# Fitting a helical minibinder to a strand surface of NAG76_16265

Exposed β-strands pose a mixed chemical problem: their nonpolar side chains favor burial, while any free backbone groups need hydrogen-bond partners once water is displaced. Here a 71-residue minibinder faced such a surface on the UPF0102 protein NAG76_16265 from Paenibacillaceae. All structures and binding effects described here were computed, not measured.

Target sequence: MTLNRKQLGAEGEERASLYLQEQGYIIVQRNWRCSSGEIDIIASKDNQLVFVEVRTRTVYAQGAGVNRYGSVLEAITPRKQMQLRRLAEIYLYQSKLRNISLSFDVVLVERSGEHYTLNHIKHAF

Starting binder: NNNESSESSRKAYQKMPLDFFVALINYKSKGGDEEARKELIKVLKELLKKYKDHISPANRKYFEKLLKDLQ

This is the structural model for those sequences.
Amino acid sequence: MTLNRKQLGAEGEERASLYLQEQGYIIVQRNWRCSSGEIDIIASKDNQLVFVEVRTRTVYAQGAGVNRYGSVLEAITPRKQMQLRRLAEIYLYQSKLRNISLSFDVVLVERSGEHYTLNHIKHAF
Amino acid sequence: NNNESSESSRKAYQKMPLDFFVALINYKSKGGDEEARKELIKVLKELLKKYKDHISPANRKYFEKLLKDLQ
């Protein structure tokens, strides 16, 4: 079976959702959209609302298996970070939520052959 | 209209996790107020009964413990 780029991204998001649920998060909404953009996953745990950006990529054999958390965070530019914070404000307003503890997280989904590895970076920005 | 009825059912299902979060925050912000407690219990029971197949094992365990502690 051949996966295109859209199918790979959708598989990554589904795996991120399942992973978060296994870690005790409640998935509040997926692919929330407004005129200003989209949030991949909105989840909650304890009293905290968590806005999650999912990044899916294929990892080729590079010999080292290098952890690239820093490179993932650099790819989420200051402009993207500000956009996600603004989207979260719109979501909170529409949901009539105030004074809520927030977190902006990244879930990195890496495919290597037929295996997936997930890394959850809490409070990524 | 039949389309609106079907769409309303799907929207109500998708809204339950937010309803839970709102009920939980309201309960905690009001210091365990009786009406807020009853509303949280109601939402938990609906989640556990009506949406059983959509709840992960970890979330089910959490909801069950919370419901037990509230009663």

At the start, binder helix 1 lay across target Ile26 and Val28 and reached the loop around Asn47, while helix 3 met target Tyr25 and Ile26. Each design was compared with the baseline, the best design up to that point.

## F63N

The predicted outcome of F63N was a large loss of binding. Binder Phe63, in helix 3, had rested against target Ile26, and with asparagine the binder could not be placed reliably. A small amide probably could not supply the ring's nonpolar surface. The starting design remained the baseline.

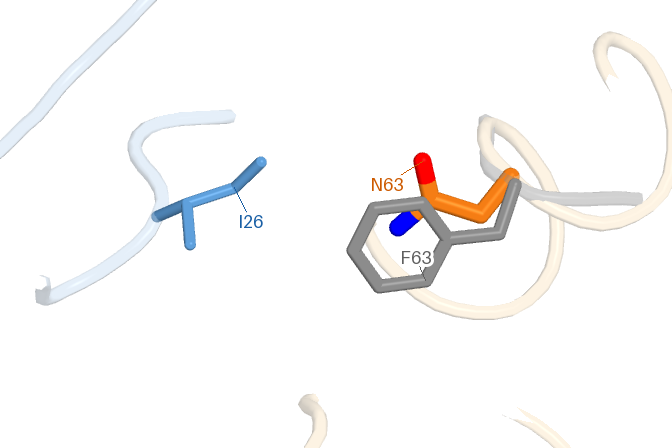
F63N laid onto the earlier design's pose near target Ile26, with the old side chain gray, the new one orange and target residues blue. Only one of the repeated predictions is pictured each time, with dashes for its possible hydrogen bonds; some don't hold up in repeat predictions, and the text doesn't count them.

## P17T

When P17T was evaluated for binding, the prediction was strongly favorable. Binder Pro17, in helix 1, had leaned on target Val28. Threonine lay against target Ile26 and hydrogen-bonded to the backbone of Ile27. Its methyl and hydroxyl groups plausibly suited a spot where nonpolar side chains flank an available backbone group, to which proline cannot donate a hydrogen bond. P17T was carried forward.

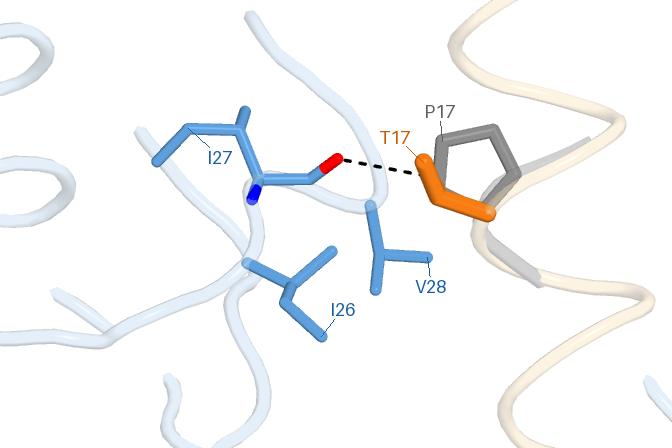
P17T beside target Ile26, Ile27 and Val28.

## L18S

Versus the new baseline, L18S was predicted to be much the weaker binder. Leu18, in binder helix 1, had covered target Val28, and the serine design found no dependable binding mode. Lost nonpolar bulk and serine's lower helix propensity could both have contributed. Leucine stayed.

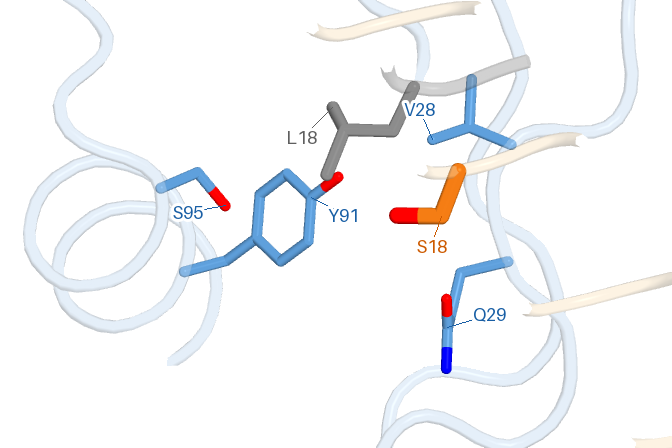
L18S with target Val28, Gln29, Tyr91 and Ser95.

## F21Y

F21Y brought a large loss of modelled binding. Binder Phe21, in helix 1, had nestled among target Ser44, Asn47, Gln48, Leu49, Leu97 and Ile100. Tyrosine left the complex poorly defined, suggesting that this pocket lacked either room or a partner for the added hydroxyl. The replacement was dropped.

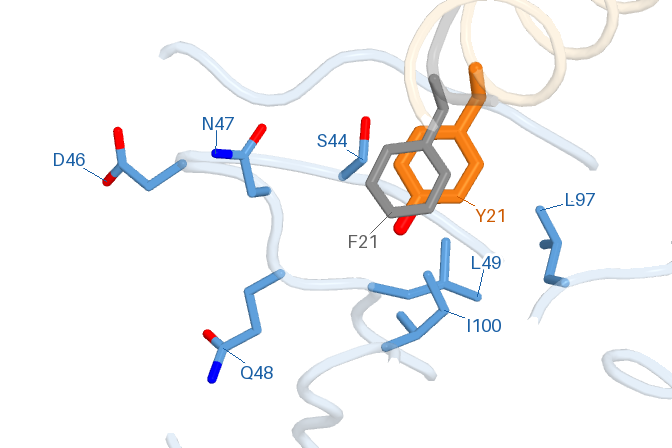
F21Y among target Ser44, Asn47, Gln48, Leu49, Leu97 and Ile100.

## Q14T

For Q14T, the computed effect on binding was unfavorable. Gln14, in binder helix 1, had grazed target Ile27, Val28, Gln29 and Arg30, whereas threonine settled against Gln29. Its shorter reach, or the cost of a β-branched residue in a helix, may have outweighed that closer contact. The baseline was unchanged.

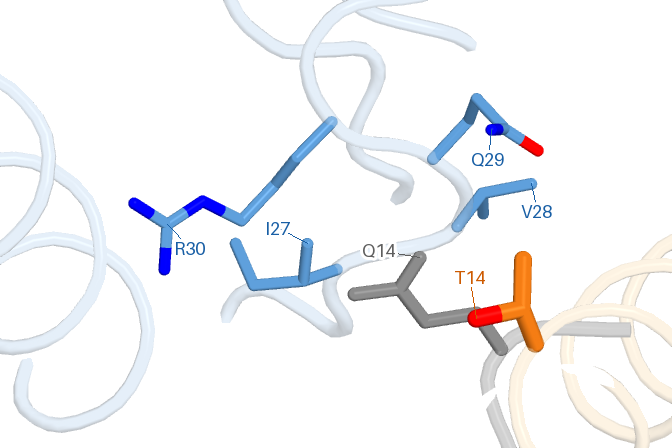
Q14T alongside target Ile27, Val28, Gln29 and Arg30.

## F20E

The F20E design was expected to bind far more weakly than the baseline. Binder Phe20, in helix 1, had helped cover target Ile26, and glutamate gave no trustworthy arrangement of the two chains. Stripping water from a carboxylate beside isoleucine was probably a poor exchange for aromatic packing. Phenylalanine was kept.

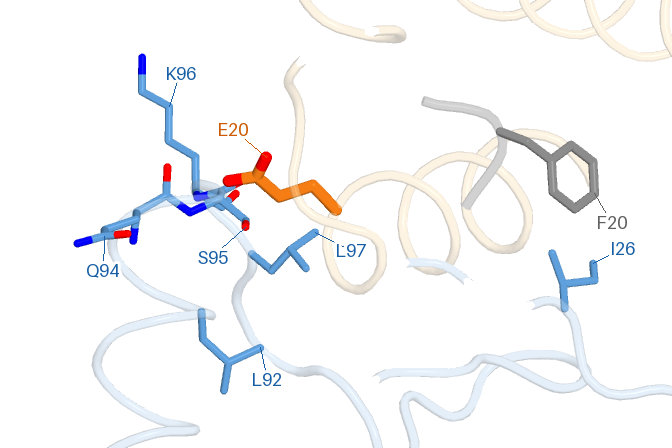
F20E laid onto the earlier design's pose, with target Ile26, Leu92, Ser95 and Leu97.

## F21M

The modelled outcome of F21M was a steep fall in binding. Where binder Phe21 had engaged the target pocket lined by Ser44, Leu49, Ile100 and their neighbors, methionine retained packing only against Ser44. Hydrophobicity alone was apparently insufficient without the ring's flat, rigid shape. The design was set aside.

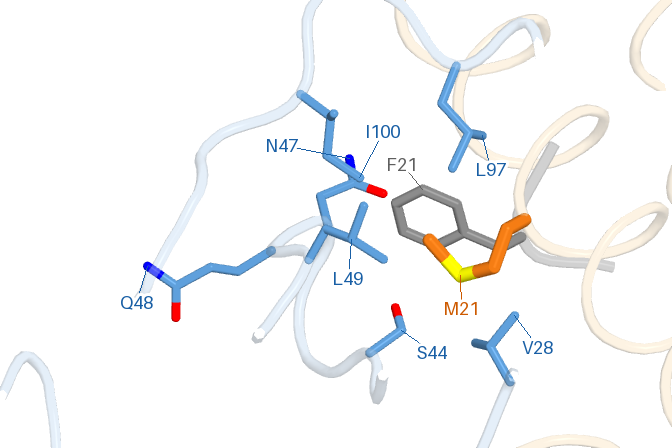
F21M with target Ser44, Asn47, Gln48, Leu49, Leu97 and Ile100.

## S56L

The binding prediction for S56L was strongly unfavorable. Ser56, in a binder loop, had only brushed target Gln21, and leucine made fuller contact with it, so the contacts did not explain the loss. Serine may have supported the local backbone conformation. It remained in the baseline.

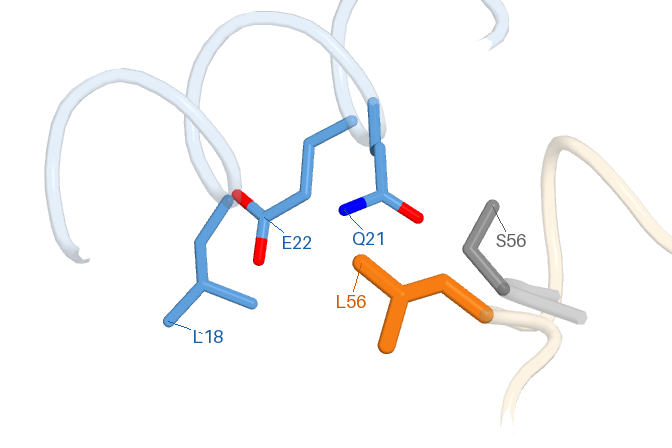
S56L near target Leu18, Gln21 and Glu22.

## F63Y

Against the baseline, F63Y was predicted to be a far weaker binder. Binder Phe63 had packed against target Ile26, and although tyrosine preserved the ring, no convincing complex emerged. Together with the asparagine result, this suggested that polar groups were poorly accommodated here. Phe63 stayed.

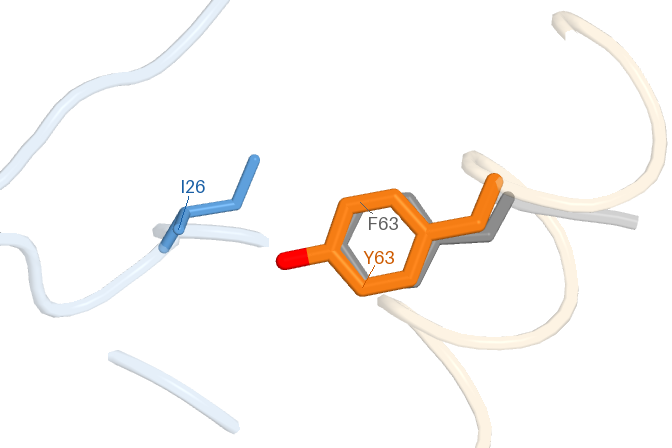
F63Y beside target Ile26.

## V22Y

V22Y produced no real change in computed binding. Val22, in binder helix 1, had scarcely reached target Leu97. Tyrosine packed against it, and binder Gln14 also gained contact with target Gln29. The added packing apparently offered no net benefit, and the replacement was not carried forward.

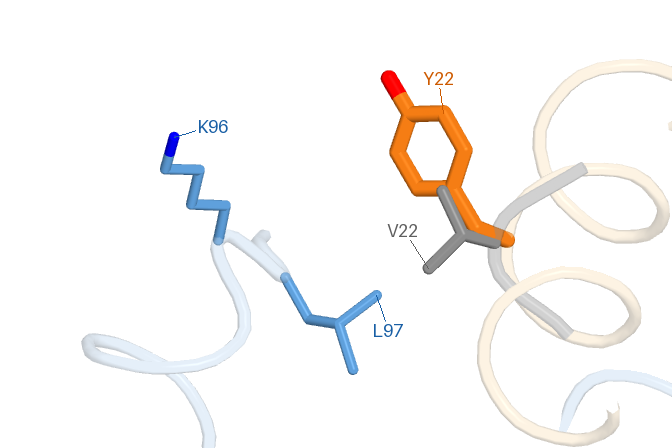
V22Y next to target Lys96 and Leu97.

## T17Y

The verdict on T17Y was strongly unfavorable for predicted binding. Binder Thr17 had combined packing against target Ile26 with a hydrogen bond to the Ile27 backbone; with tyrosine, the binder's position became uncertain. Tyrosine also carries a hydroxyl, but probably held it too far out, on a ring too bulky for this spot. Threonine was retained.

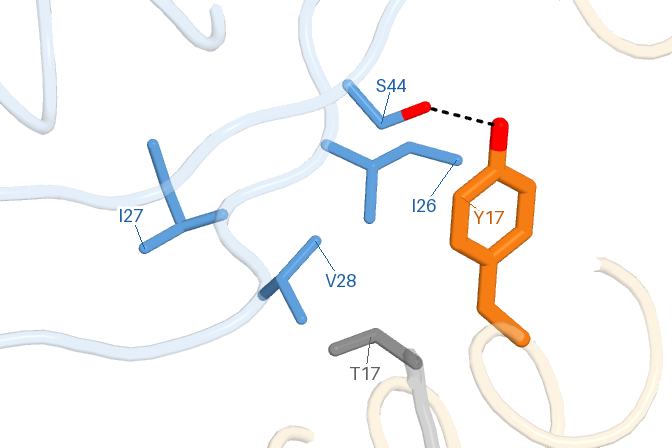
T17Y with target Ile26, Ile27, Val28 and Ser44.

## N59R

The N59R design was modelled as binding much more weakly than the baseline. Asn59, in binder helix 3, had hydrogen-bonded to the backbone of target Tyr25 and rested on Ile26. Arginine yielded no reliable complex, perhaps because a long, charged side chain could not reproduce the amide's close approach. Asparagine stayed.

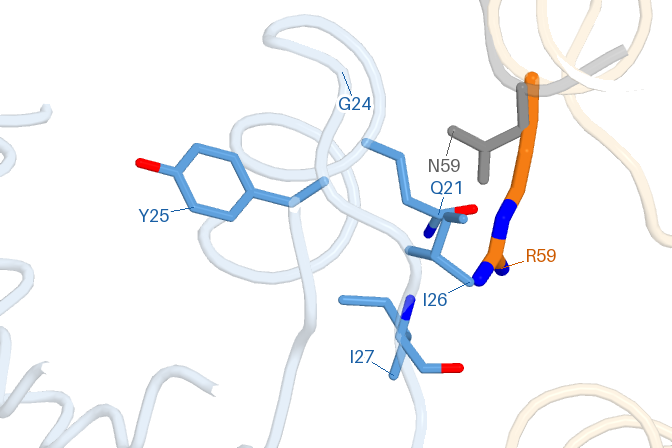
N59R laid onto the earlier design's pose, with target Gln21, Gly24, Tyr25, Ile26 and Ile27.

## F63P

The computed result of F63P was a large loss of binding. The replacement removed the binder ring that had met target Ile26, and the docking became uncertain. Proline lacks a backbone amide hydrogen, so it may also have distorted helix 3. The baseline stood.

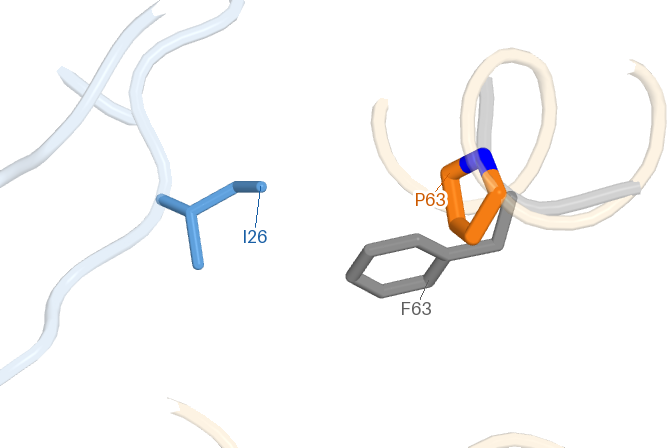
F63P laid onto the earlier design's pose beside target Ile26.

## F21S

F21S was judged strongly unfavorable for modelled binding. Binder Phe21 had spanned the target pocket from Ser44 to Leu97 and Ile100, and serine left no well-defined complex. It was presumably too small and polar for a space that neither tyrosine nor methionine had suited. Phe21 was kept.

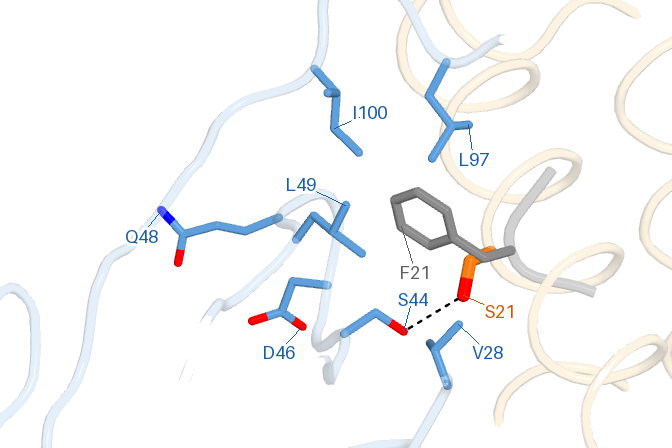
F21S with target Ser44, Gln48, Leu49, Leu97 and Ile100.

## F20L

Compared with the baseline, F20L was predicted to be the weaker binder. Binder Phe20 had lain against target Ile26, which leucine only skimmed. The loss was milder than with glutamate, suggesting that nonpolar character helped but that the ring's reach mattered too. The replacement was discarded.

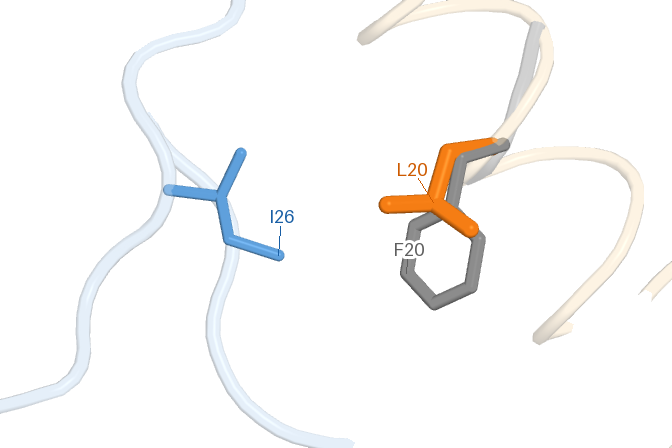
F20L beside target Ile26.

## Q14Y

The predicted outcome of Q14Y was a gain in binding. Where binder Gln14 had lightly touched target Ile27, Val28, Gln29 and Arg30, tyrosine packed along that whole stretch. A broad ring probably covered the strand better than glutamine or threonine could. Binder Leu18 lost its packing against target Val28, so that contact appeared dispensable in this setting. Q14Y was carried forward.

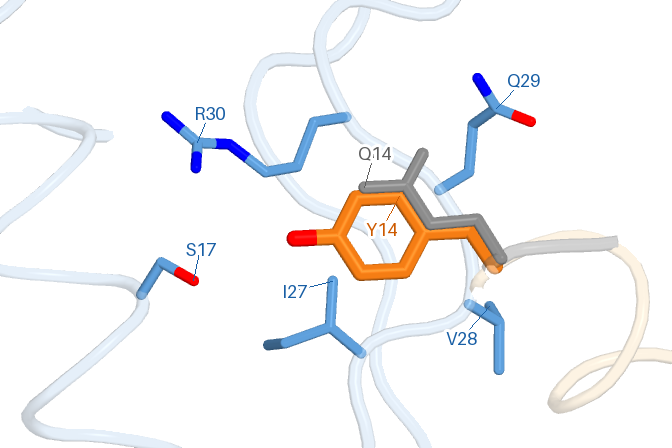
Q14Y alongside target Ile27, Val28, Gln29 and Arg30.

## P17T+Q14Y

The best design overall was P17T+Q14Y, which had a confidently modelled interface and was predicted to bind far better than the start.

Final binder: NNNESSESSRKAYYKMTLDFFVALINYKSKGGDEEARKELIKVLKELLKKYKDHISPANRKYFEKLLKDLQ

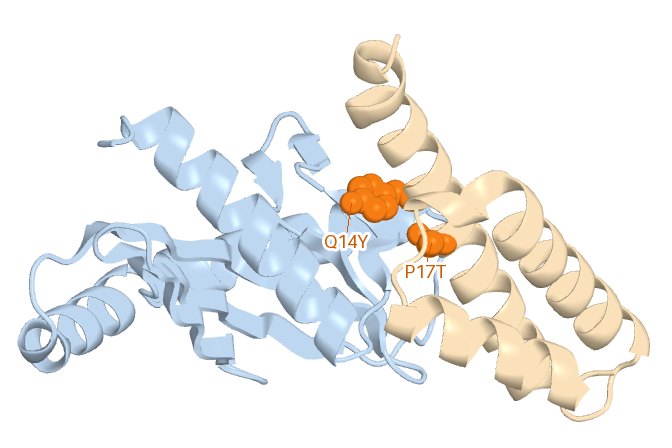
The final complex, with the target pale blue, the binder pale orange and the P17T+Q14Y side chains as orange spheres.

## What this target wants from a binder

The predictions favored aromatic cover for the target's strands. Binder Phe20, Tyr62 and Phe63 gathered around target Ile26, Tyr14 lay along target Ile27 to Arg30, and Phe21 occupied the pocket by target Leu49 and Ile100. Phenylalanine outperformed every alternative tried at binder positions 20, 21 and 63.

Near the target backbone, they favored short polar side chains. Binder Thr17 hydrogen-bonded to target Ile27 while touching Ile26 and Val28, and binder Asn59 hydrogen-bonded to target Tyr25. Binder Ile25 and Lys28 met target Asn47, but like Tyr62 they were never varied, so their preferences remained untested.

The predictions argued against changing the shape of binder Phe21, adding polarity at positions 20 or 63, putting proline at 63 or long side chains at 17 or 59, and shortening 14 to threonine or 18 to serine. Nor did they always reward extra contact: tyrosine at binder position 22 left computed binding about the same, and leucine at 56 weakened it greatly.